Interviewer: The target is a rhodanese-like domain-containing protein from a Gammaproteobacteria bacterium.

Target sequence: MKYLLRNLLLIFGLIFSNHSLAEGSGKYLSPETVEGTESISLEQAKKMYAEGVTFIDVRSPRQYKKRHIAGAVHLYIKDAFTEQNLSKLGPKETALVIYCNGAHCSLSYKAAEKAVAWGYTNIKYYRDGFRAWRLDGNPLEYVMPK

Starting antibody Fv: VH: QVQLVQSGAEVKKPGSSVKVSCKASGYTFSLYNIHWVRQAPGQGLEWMGWIFAGRGMTQYNEKFKGRVTITADKSTSTAYMELSSLRSEDTAVYYCARLSTRENYWGQGTTVTVSS VL: DIQMTQSPSSLSASVGDRVTITCKASQNVFHDAAWYQQKPGKAPKSLISSASTLASGVPSRFSGSGSGTDFTLTISSLQPEDFATYFCQQSYSPVLTFGQGTKVEIK

Co-folded model of the target and the binder:
């Protein structure tokens, strides 16, 4: 009975279970929170960035190379975002900001869930992502192909 | 109220350096880029680079590679642009600016004249 | 670098005229284009951001349009205070670039 009530209270869990099928349009919205993380605003992300907190870009290689938050570590969710690669960034209590393109992108939510499952205790879920960062005029860089 | 106040006009000889200051007020200096943009007489605007004051992170226009240095002092909320090995074609008005897609703030400009 | 090419480089117009200035980017900049007005001896003033968003305090006779590579600034009825130089700018790239400017002069 407790498991059924928990599953029913998580109607968003059914939305998450259909996640890959619902990602195709601009109608998808990622969760506002991820259990075990701190959800942060653009303003909070900027303060953490100024303090030297590591930003992790979980987007595709093409998106990262085109442009990204300046100094962000690239760990694509589909391959390089692994427990082994996160461990290279410091111990499990290290503050890490995880982002993708914005509220319509599931990749940062999925990455944040994985990091929490791996025992990371100081994950910052930056849902508004790259688009909000760019539009505010914050530091960007890119890897220009010829 | 956001303000960017620049240092006064300068007259320089070829081969020397100039350092222009830009004092920011009315916002959290460490959280924004400051851009430097110059305008030669009768010419358009030319982007020189930016600094993010919070980390001292910079990016420069490759045209000025090796000649421009942009710095920031968080304790005084002041950005600096230094241009070395001055030439007559560096004669321009130099602006600092805080730029985003929603709000843009410009300093009043600093005239730098390079002449023999 | 992304080049921004304005047309025309100058124009002469009378008060009340409709003025159109175009700007072409050398690659897709989506909606990340802005327009500035500059009067002699003054810093540039923001008119339009994100291709079409009017800046605070800018009169409604100014409008911006376009996306991708082609952008337009329109002044629907030119006023005496609008004689100035106008610049487009892209902010899609971390390396900002400006158009060469369009001088609007009294006929």
């Amino acid at each position: 009975m407790k498991y059924l009530l928990r599953n029913l209270l998580l109607i968003f869990g059914l939305i998450f279970s259909n996640h890959s099928l619902a990602e195709g349009s601009g109608k998808y919205l990622s969760p506002e929170t991820v259990e075990g993380t701190e959800s942060i605003s653009l303003e909070q992300a900027k303060k953490m960035y100024a303090e030297g907190v590591t930003f992790i870009d979980v987007r595709s290689p093409r998106q990262y190379k085109k442009r990204h938050i300046a100094g962000a570590v690239h760990l694509y969710i589909k391959d390089a975002f692994t427990e082994q690669n996160l461990s290279k960034l410091g111990p499990k209590e290290t503050a890490l900001v995880i982002y993708c393109n914005g509220a319509h992108c599931s990749l940062s939510y999925k990455a944040a869930e994985k990091a929490v499952a791996w025992g990371y205790t100081n994950i910052k879920y930056y849902r508004d992502g790259f688009r909000a960062w760019r539009l505010d005029g914050n530091p960007l860089e890119y890897v220009m192909p010829k | 109220q956001v303000q960017l106040v620049q240092s006064g006009a300068e007259v320089k000889k070829p081969g020397s350096s100039v350092k222009v200051s830009c004092k920011a007020s009315g916002y959290t200096f460490s959280l924004y880029n400051i851009h430097w943009v110059r305008q030669a007489p009768g010419q358009g605007l030319e982007w020189m680079g930016w600094i993010f004051a919070g980390r001292g992170m910079t990016q420069y226009n490759e045209k000025f590679k090796g000649r421009v240095t942009i710095t920031a002092d968080k304790s005084t909320s002041t950005a600096y642009m230094e241009l070395s090995s001055l030439r007559s074609e560096d004669t321009a008005v130099y602006y600092c600016a805080r730029l985003s897609t929603r709000e843009n703030y410009w300093g009043q400009g600093t005239t730098v004249t390079v002449s023999s | 670098d992304i080049q921004m090419t304005q047309s025309p480089s100058s124009l002469s117009a009378s008060v009340g005229d409709r003025v159109t200035i175009t700007c072409k980017a050398s690659q897709n900049v989506f909606h990340d284009a802005a327009w500035y007005q500059q009067k002699p001896g003054k810093a540039p003033k923001s008119l339009i951001s994100s291709a079409s968003t009017l800046a605070s305090g800018v009169p409604s006779r100014f409008s911006g349009s376009g996306s991708g590579t082609d952008f337009t600034l329109t002044i629907s009825s030119l006023q005496p205070e609008d004689f100035a130089t106008y610049f487009c700018q892209q902010s899609y790239s971390p390396v900002l670039t400006f158009g060469q400017g369009t001088k609007v002069e009294i006929k």

Designer: All structures and binding effects here are computed rather than measured, and may be mistaken.

Interviewer: Numbering sequentially along each chain, the first mutant combines heavy L31D, heavy N33Y and light D32T. What do the original residues touch?

Designer: Heavy L31 rests against target K46 and K47, heavy N33 touches target P139 and hydrogen-bonds to the G137 backbone, and light D32 forms salt bridges with target R67 and R134. Predicted binding is far weaker, so the starting design remains the parent sequence. No reliable bound arrangement emerges, and no single substitution can be blamed.

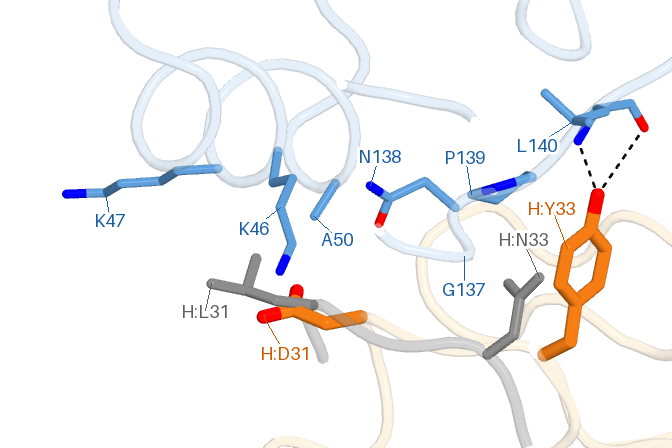
Heavy L31D and N33Y near target K46, K47, G137 and P139, with old side chains gray, new ones orange and target residues blue. Only one of the repeated predictions is pictured each time, with dashes for its possible hydrogen bonds; only those that persist from model to model count as bonds in the text.

Interviewer: What about heavy L31D and N33Y with heavy S100Y?

Designer: Heavy S100 lies against target D136. This mutant is also expected to be a much weaker binder, and its placement is uncertain. The shared substitutions are suspects, though neither appears alone.

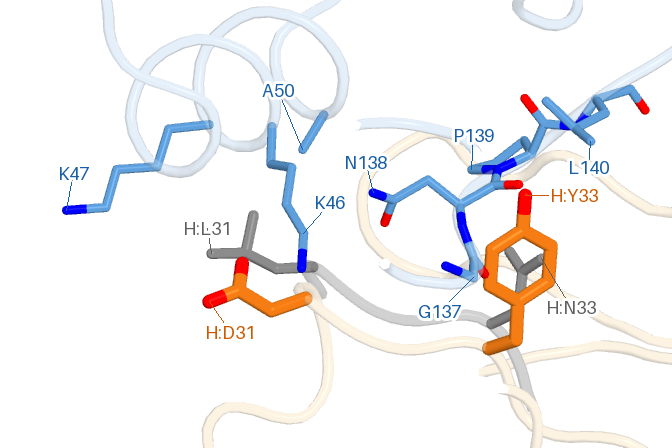
Heavy N33Y and L31D, overlaid on the parent's pose, near target K46, K47, G137 and P139.

Interviewer: And light D32Q alone, replacing the aspartate paired with target R67 and R134?

Designer: Predicted binding is about the same, and the parent sequence keeps aspartate. Glutamine hydrogen-bonds to both arginines and leans on R134, suggesting that a neutral polar group can stand in for the charge.

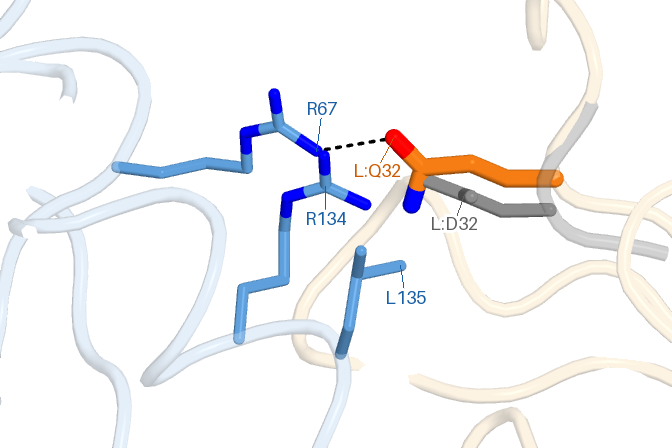
Light D32Q beside target R67 and R134.

Interviewer: What does heavy R102Y do?

Designer: It removes a salt bridge to target D136. The mutant is expected to be a stronger binder and becomes the parent sequence. Tyrosine settles against target L135. Covering that hydrophobic side chain may be worth more than a charge pair that competes with water.

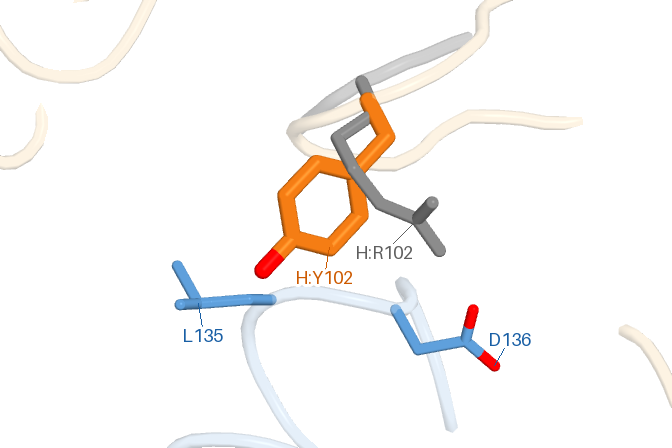
Heavy R102Y beside target L135 and D136.

Interviewer: Then heavy Y102M, exchanging the ring on target L135 for a flexible chain?

Designer: Predicted binding is weaker, so tyrosine stays. Methionine only grazes target L135, although light S93 gains packing and a hydrogen bond with target Y142. A broad, rigid ring probably covers the leucine better.

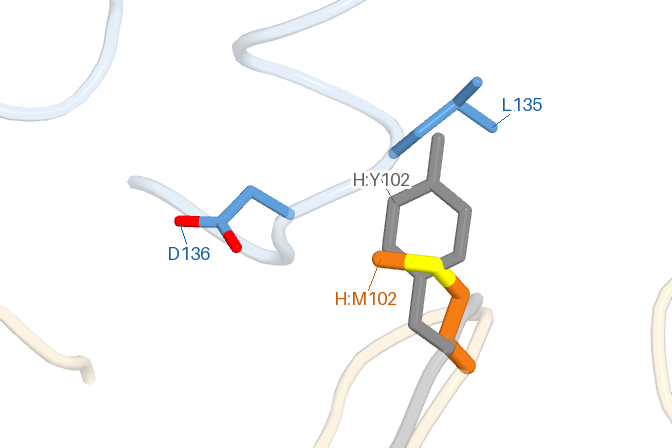
Heavy Y102M beside target L135 and D136.

Interviewer: How do heavy G54N, heavy Y102S and light P94I fare together?

Designer: Heavy G54 brushes target A50, heavy Y102 covers target L135, and light P94 lies along target L140, E141 and Y142. The combination is expected to be a far weaker binder and is dropped. It has no dependable modelled pose. Losing the tyrosine ring may contribute, but the effects cannot be separated.

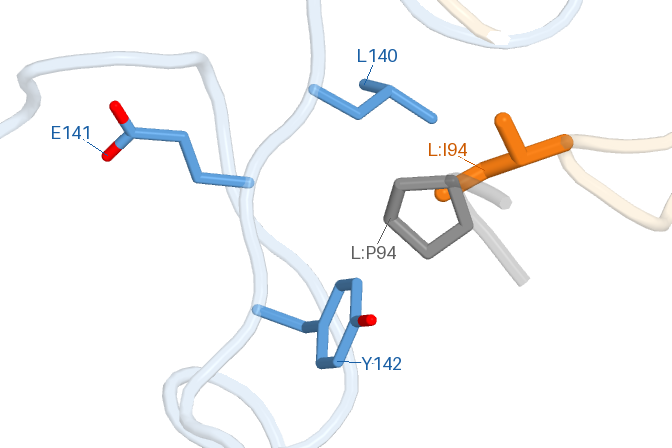
Light P94I near target L140, E141 and Y142.

Interviewer: What happens with heavy F52Y?

Designer: The phenylalanine sits on a hydrophobic patch formed by target Y49, A50 and P139. With tyrosine, predicted binding is stronger, and the substitution joins the parent sequence. The ring keeps the same partners. Heavy R55 gains a hydrogen bond to the target V53 backbone while leaving A50, and light P94 loses touch with target E141. The benefit may therefore be indirect, through small adjustments around the ring.

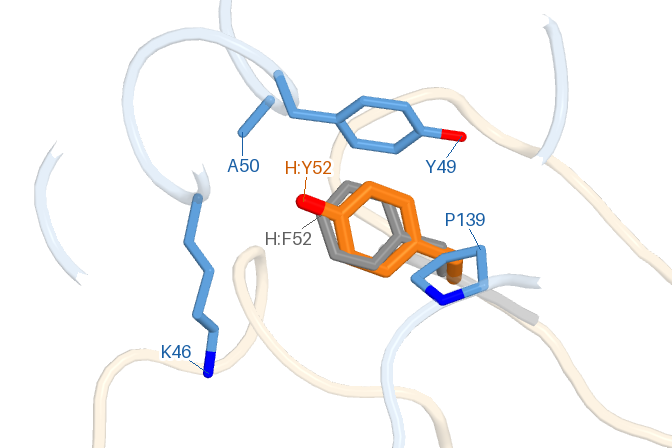
Heavy F52Y among target Y49, A50 and P139.

Interviewer: And light V95P?

Designer: That valine makes no lasting contact with the target. Predicted binding is essentially unchanged, and valine is retained. Proline makes no lasting contact either, which probably explains the indifference.

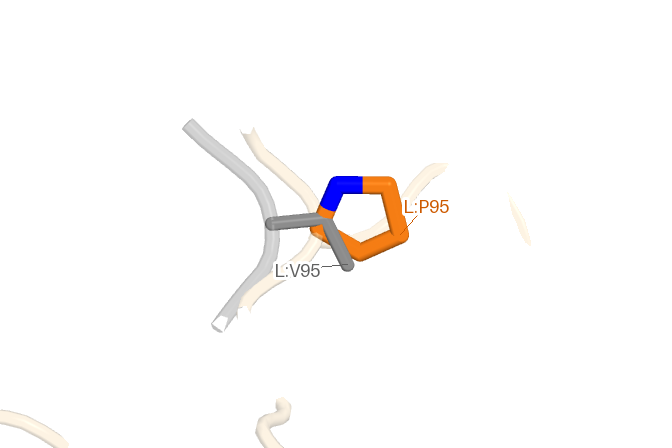
Light V95P, with no target residue near enough to show.

Interviewer: What about heavy L31A, S100L and Y102K together?

Designer: In the parent sequence, heavy L31 touches target K46 and K47, heavy S100 touches target D136, and heavy Y102 reaches target L135 and D136. Predicted binding is much weaker, so none is kept. Alanine and leucine only skim the target, and lysine finds no steady partner. Heavy T101 also loses its packing and backbone-to-backbone hydrogen bond with target L135. Heavy CDR3 seems to loosen, though the responsible substitution is unclear.

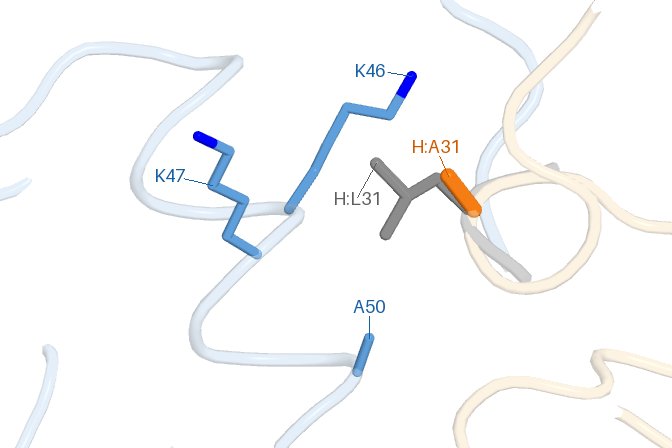
Heavy L31A near target K46, K47 and A50.

Interviewer: How does heavy M57W fare?

Designer: The methionine fits against target Y49 and A70. This mutant is expected to be a far weaker binder, leaving the parent sequence unchanged. Tryptophan keeps both partners and adds target G71, but heavy R55 loses its contacts with target Y49 and G52 and its hydrogen bond to the V53 backbone. The bulky ring plausibly displaces that nearby arginine.

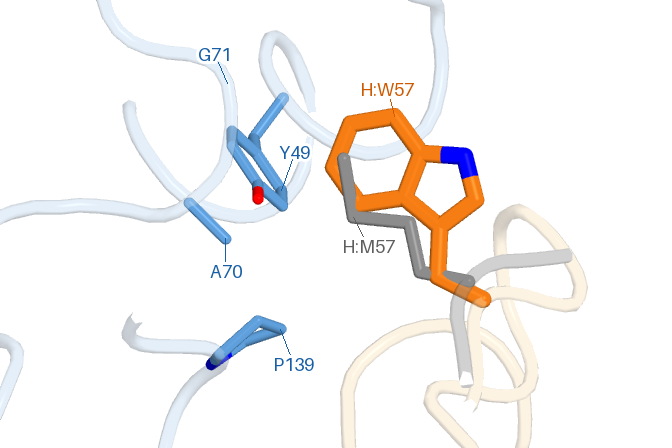
Heavy M57W beside target Y49, A70 and G71.

Interviewer: And heavy Y52I, where the ring meets target Y49, A50 and P139?

Designer: Predicted binding is far weaker, and tyrosine remains. There is no trustworthy pose to inspect. Since phenylalanine and tyrosine both fit, I infer that the patch favors a flat aromatic surface, which the shorter, branched isoleucine cannot supply.

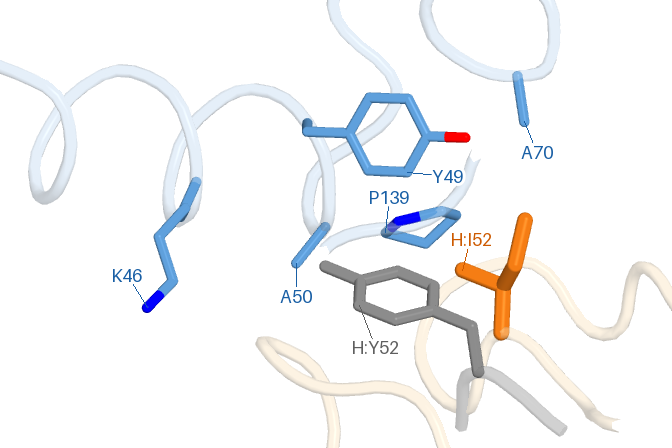
Heavy Y52I among target Y49, A50 and P139.

Interviewer: What about heavy M57I, replacing the methionine against target Y49 and A70?

Designer: It is expected to be a weaker binder, so methionine stays. Isoleucine keeps target Y49 but loses A70, and the pose shifts. Heavy R55 regains target A50 but gives up its hydrogen bonds to the Y49 and V53 backbones. Taken with tryptophan, this suggests that a slender, flexible chain best fills the space without disturbing the arginine.

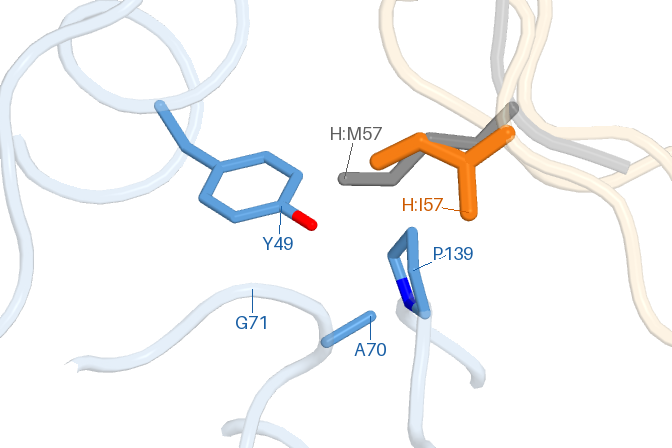
Heavy M57I beside target Y49 and A70.

Interviewer: What comes of heavy N33V with light H31Y and light A55Q?

Designer: Heavy N33 hydrogen-bonds to the target G137 backbone and touches P139, while neither light residue has a steady target contact. Predicted binding is stronger, and all three enter the parent sequence. Valine gives up the hydrogen bond and nestles against target N138 and P139. The new light residues still have no steady contacts. Compact hydrophobic packing by valine is a plausible explanation, but no mutant isolates it.

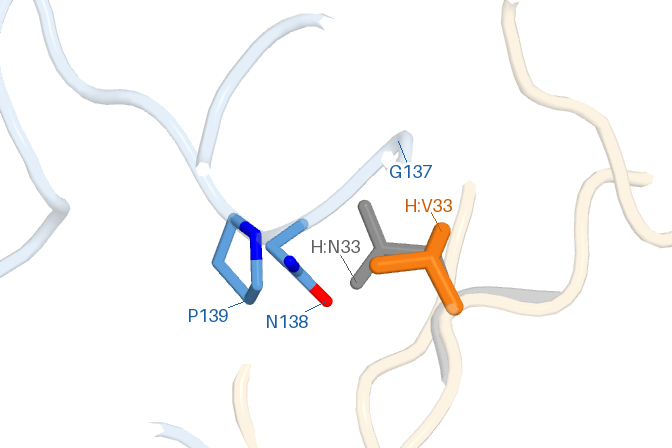
Heavy N33V beside target G137, N138 and P139.

Interviewer: And heavy S100K with light D32Y and light P94I?

Designer: Heavy S100 touches target D136, light D32 pairs with target R67 and R134, and light P94 now rests on target Y142. This mutant is expected to be a much weaker binder and is set aside. Yet lysine forms a salt bridge with target D136, isoleucine spans target L140 to Y142, and light Y92 gains hydrogen bonds to target K66 and R67. Light Y32 merely lies against target R134. Losing the polar pairing with both arginines may outweigh those gains, although the substitutions cannot be judged separately.

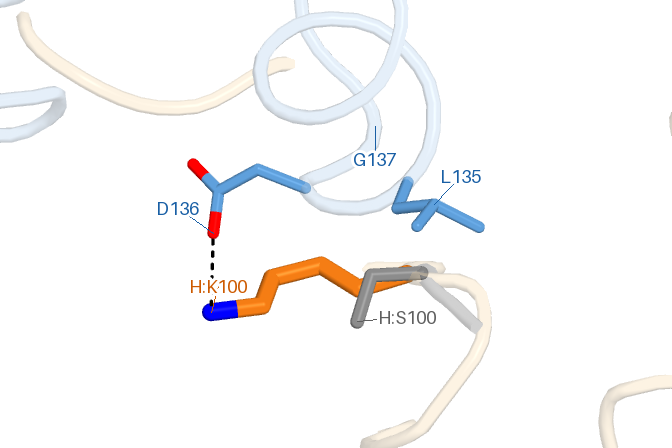
Heavy S100K near target L135, D136 and G137.

Interviewer: Which design is best overall?

Designer: The one carrying heavy N33V, F52Y and R102Y with light H31Y and A55Q. Its predicted binding is far stronger than the starting design's, and its interface is modelled with confidence.

Final sequence: VH: QVQLVQSGAEVKKPGSSVKVSCKASGYTFSLYVIHWVRQAPGQGLEWMGWIYAGRGMTQYNEKFKGRVTITADKSTSTAYMELSSLRSEDTAVYYCARLSTYENYWGQGTTVTVSS VL: DIQMTQSPSSLSASVGDRVTITCKASQNVFYDAAWYQQKPGKAPKSLISSASTLQSGVPSRFSGSGSGTDFTLTISSLQPEDFATYFCQQSYSPVLTFGQGTKVEIK

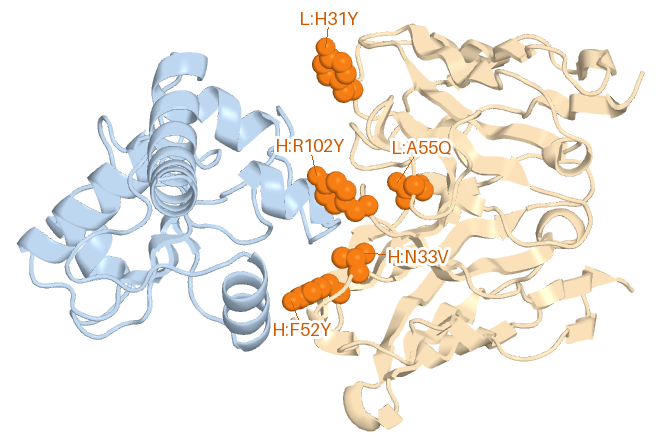
The whole final complex, with the target pale blue, the binder pale orange and side chains that differ from the start as orange spheres.

Interviewer: What does this target want from a binder?

Designer: The predictions favor aromatic rings on its hydrophobic patches: heavy Y52 on target Y49 and P139, and heavy Y102 on target L135. They favor flexible methionine at heavy 57, leaving heavy R55 free to hydrogen-bond to the target backbone at Y49 and V53. At light 32, they accept aspartate or glutamine as a polar partner for target R67 and R134.

Compact valine at heavy 33 appears to suit target N138 and P139, though that evidence comes from a combination. The favored design also keeps heavy L31 against target K46 and K47, heavy W50 on target P139, heavy T101 hydrogen-bonded to target L135, and light Y92 and P94 near target Y142.

The predictions argue against giving up the ring at heavy 52 or 102, and against bulky or branched residues at heavy 57. Combinations replacing heavy L31, heavy S100 or light P94 also fare poorly, without singling out a culprit. An added contact can come with weaker predicted binding when existing ones are lost.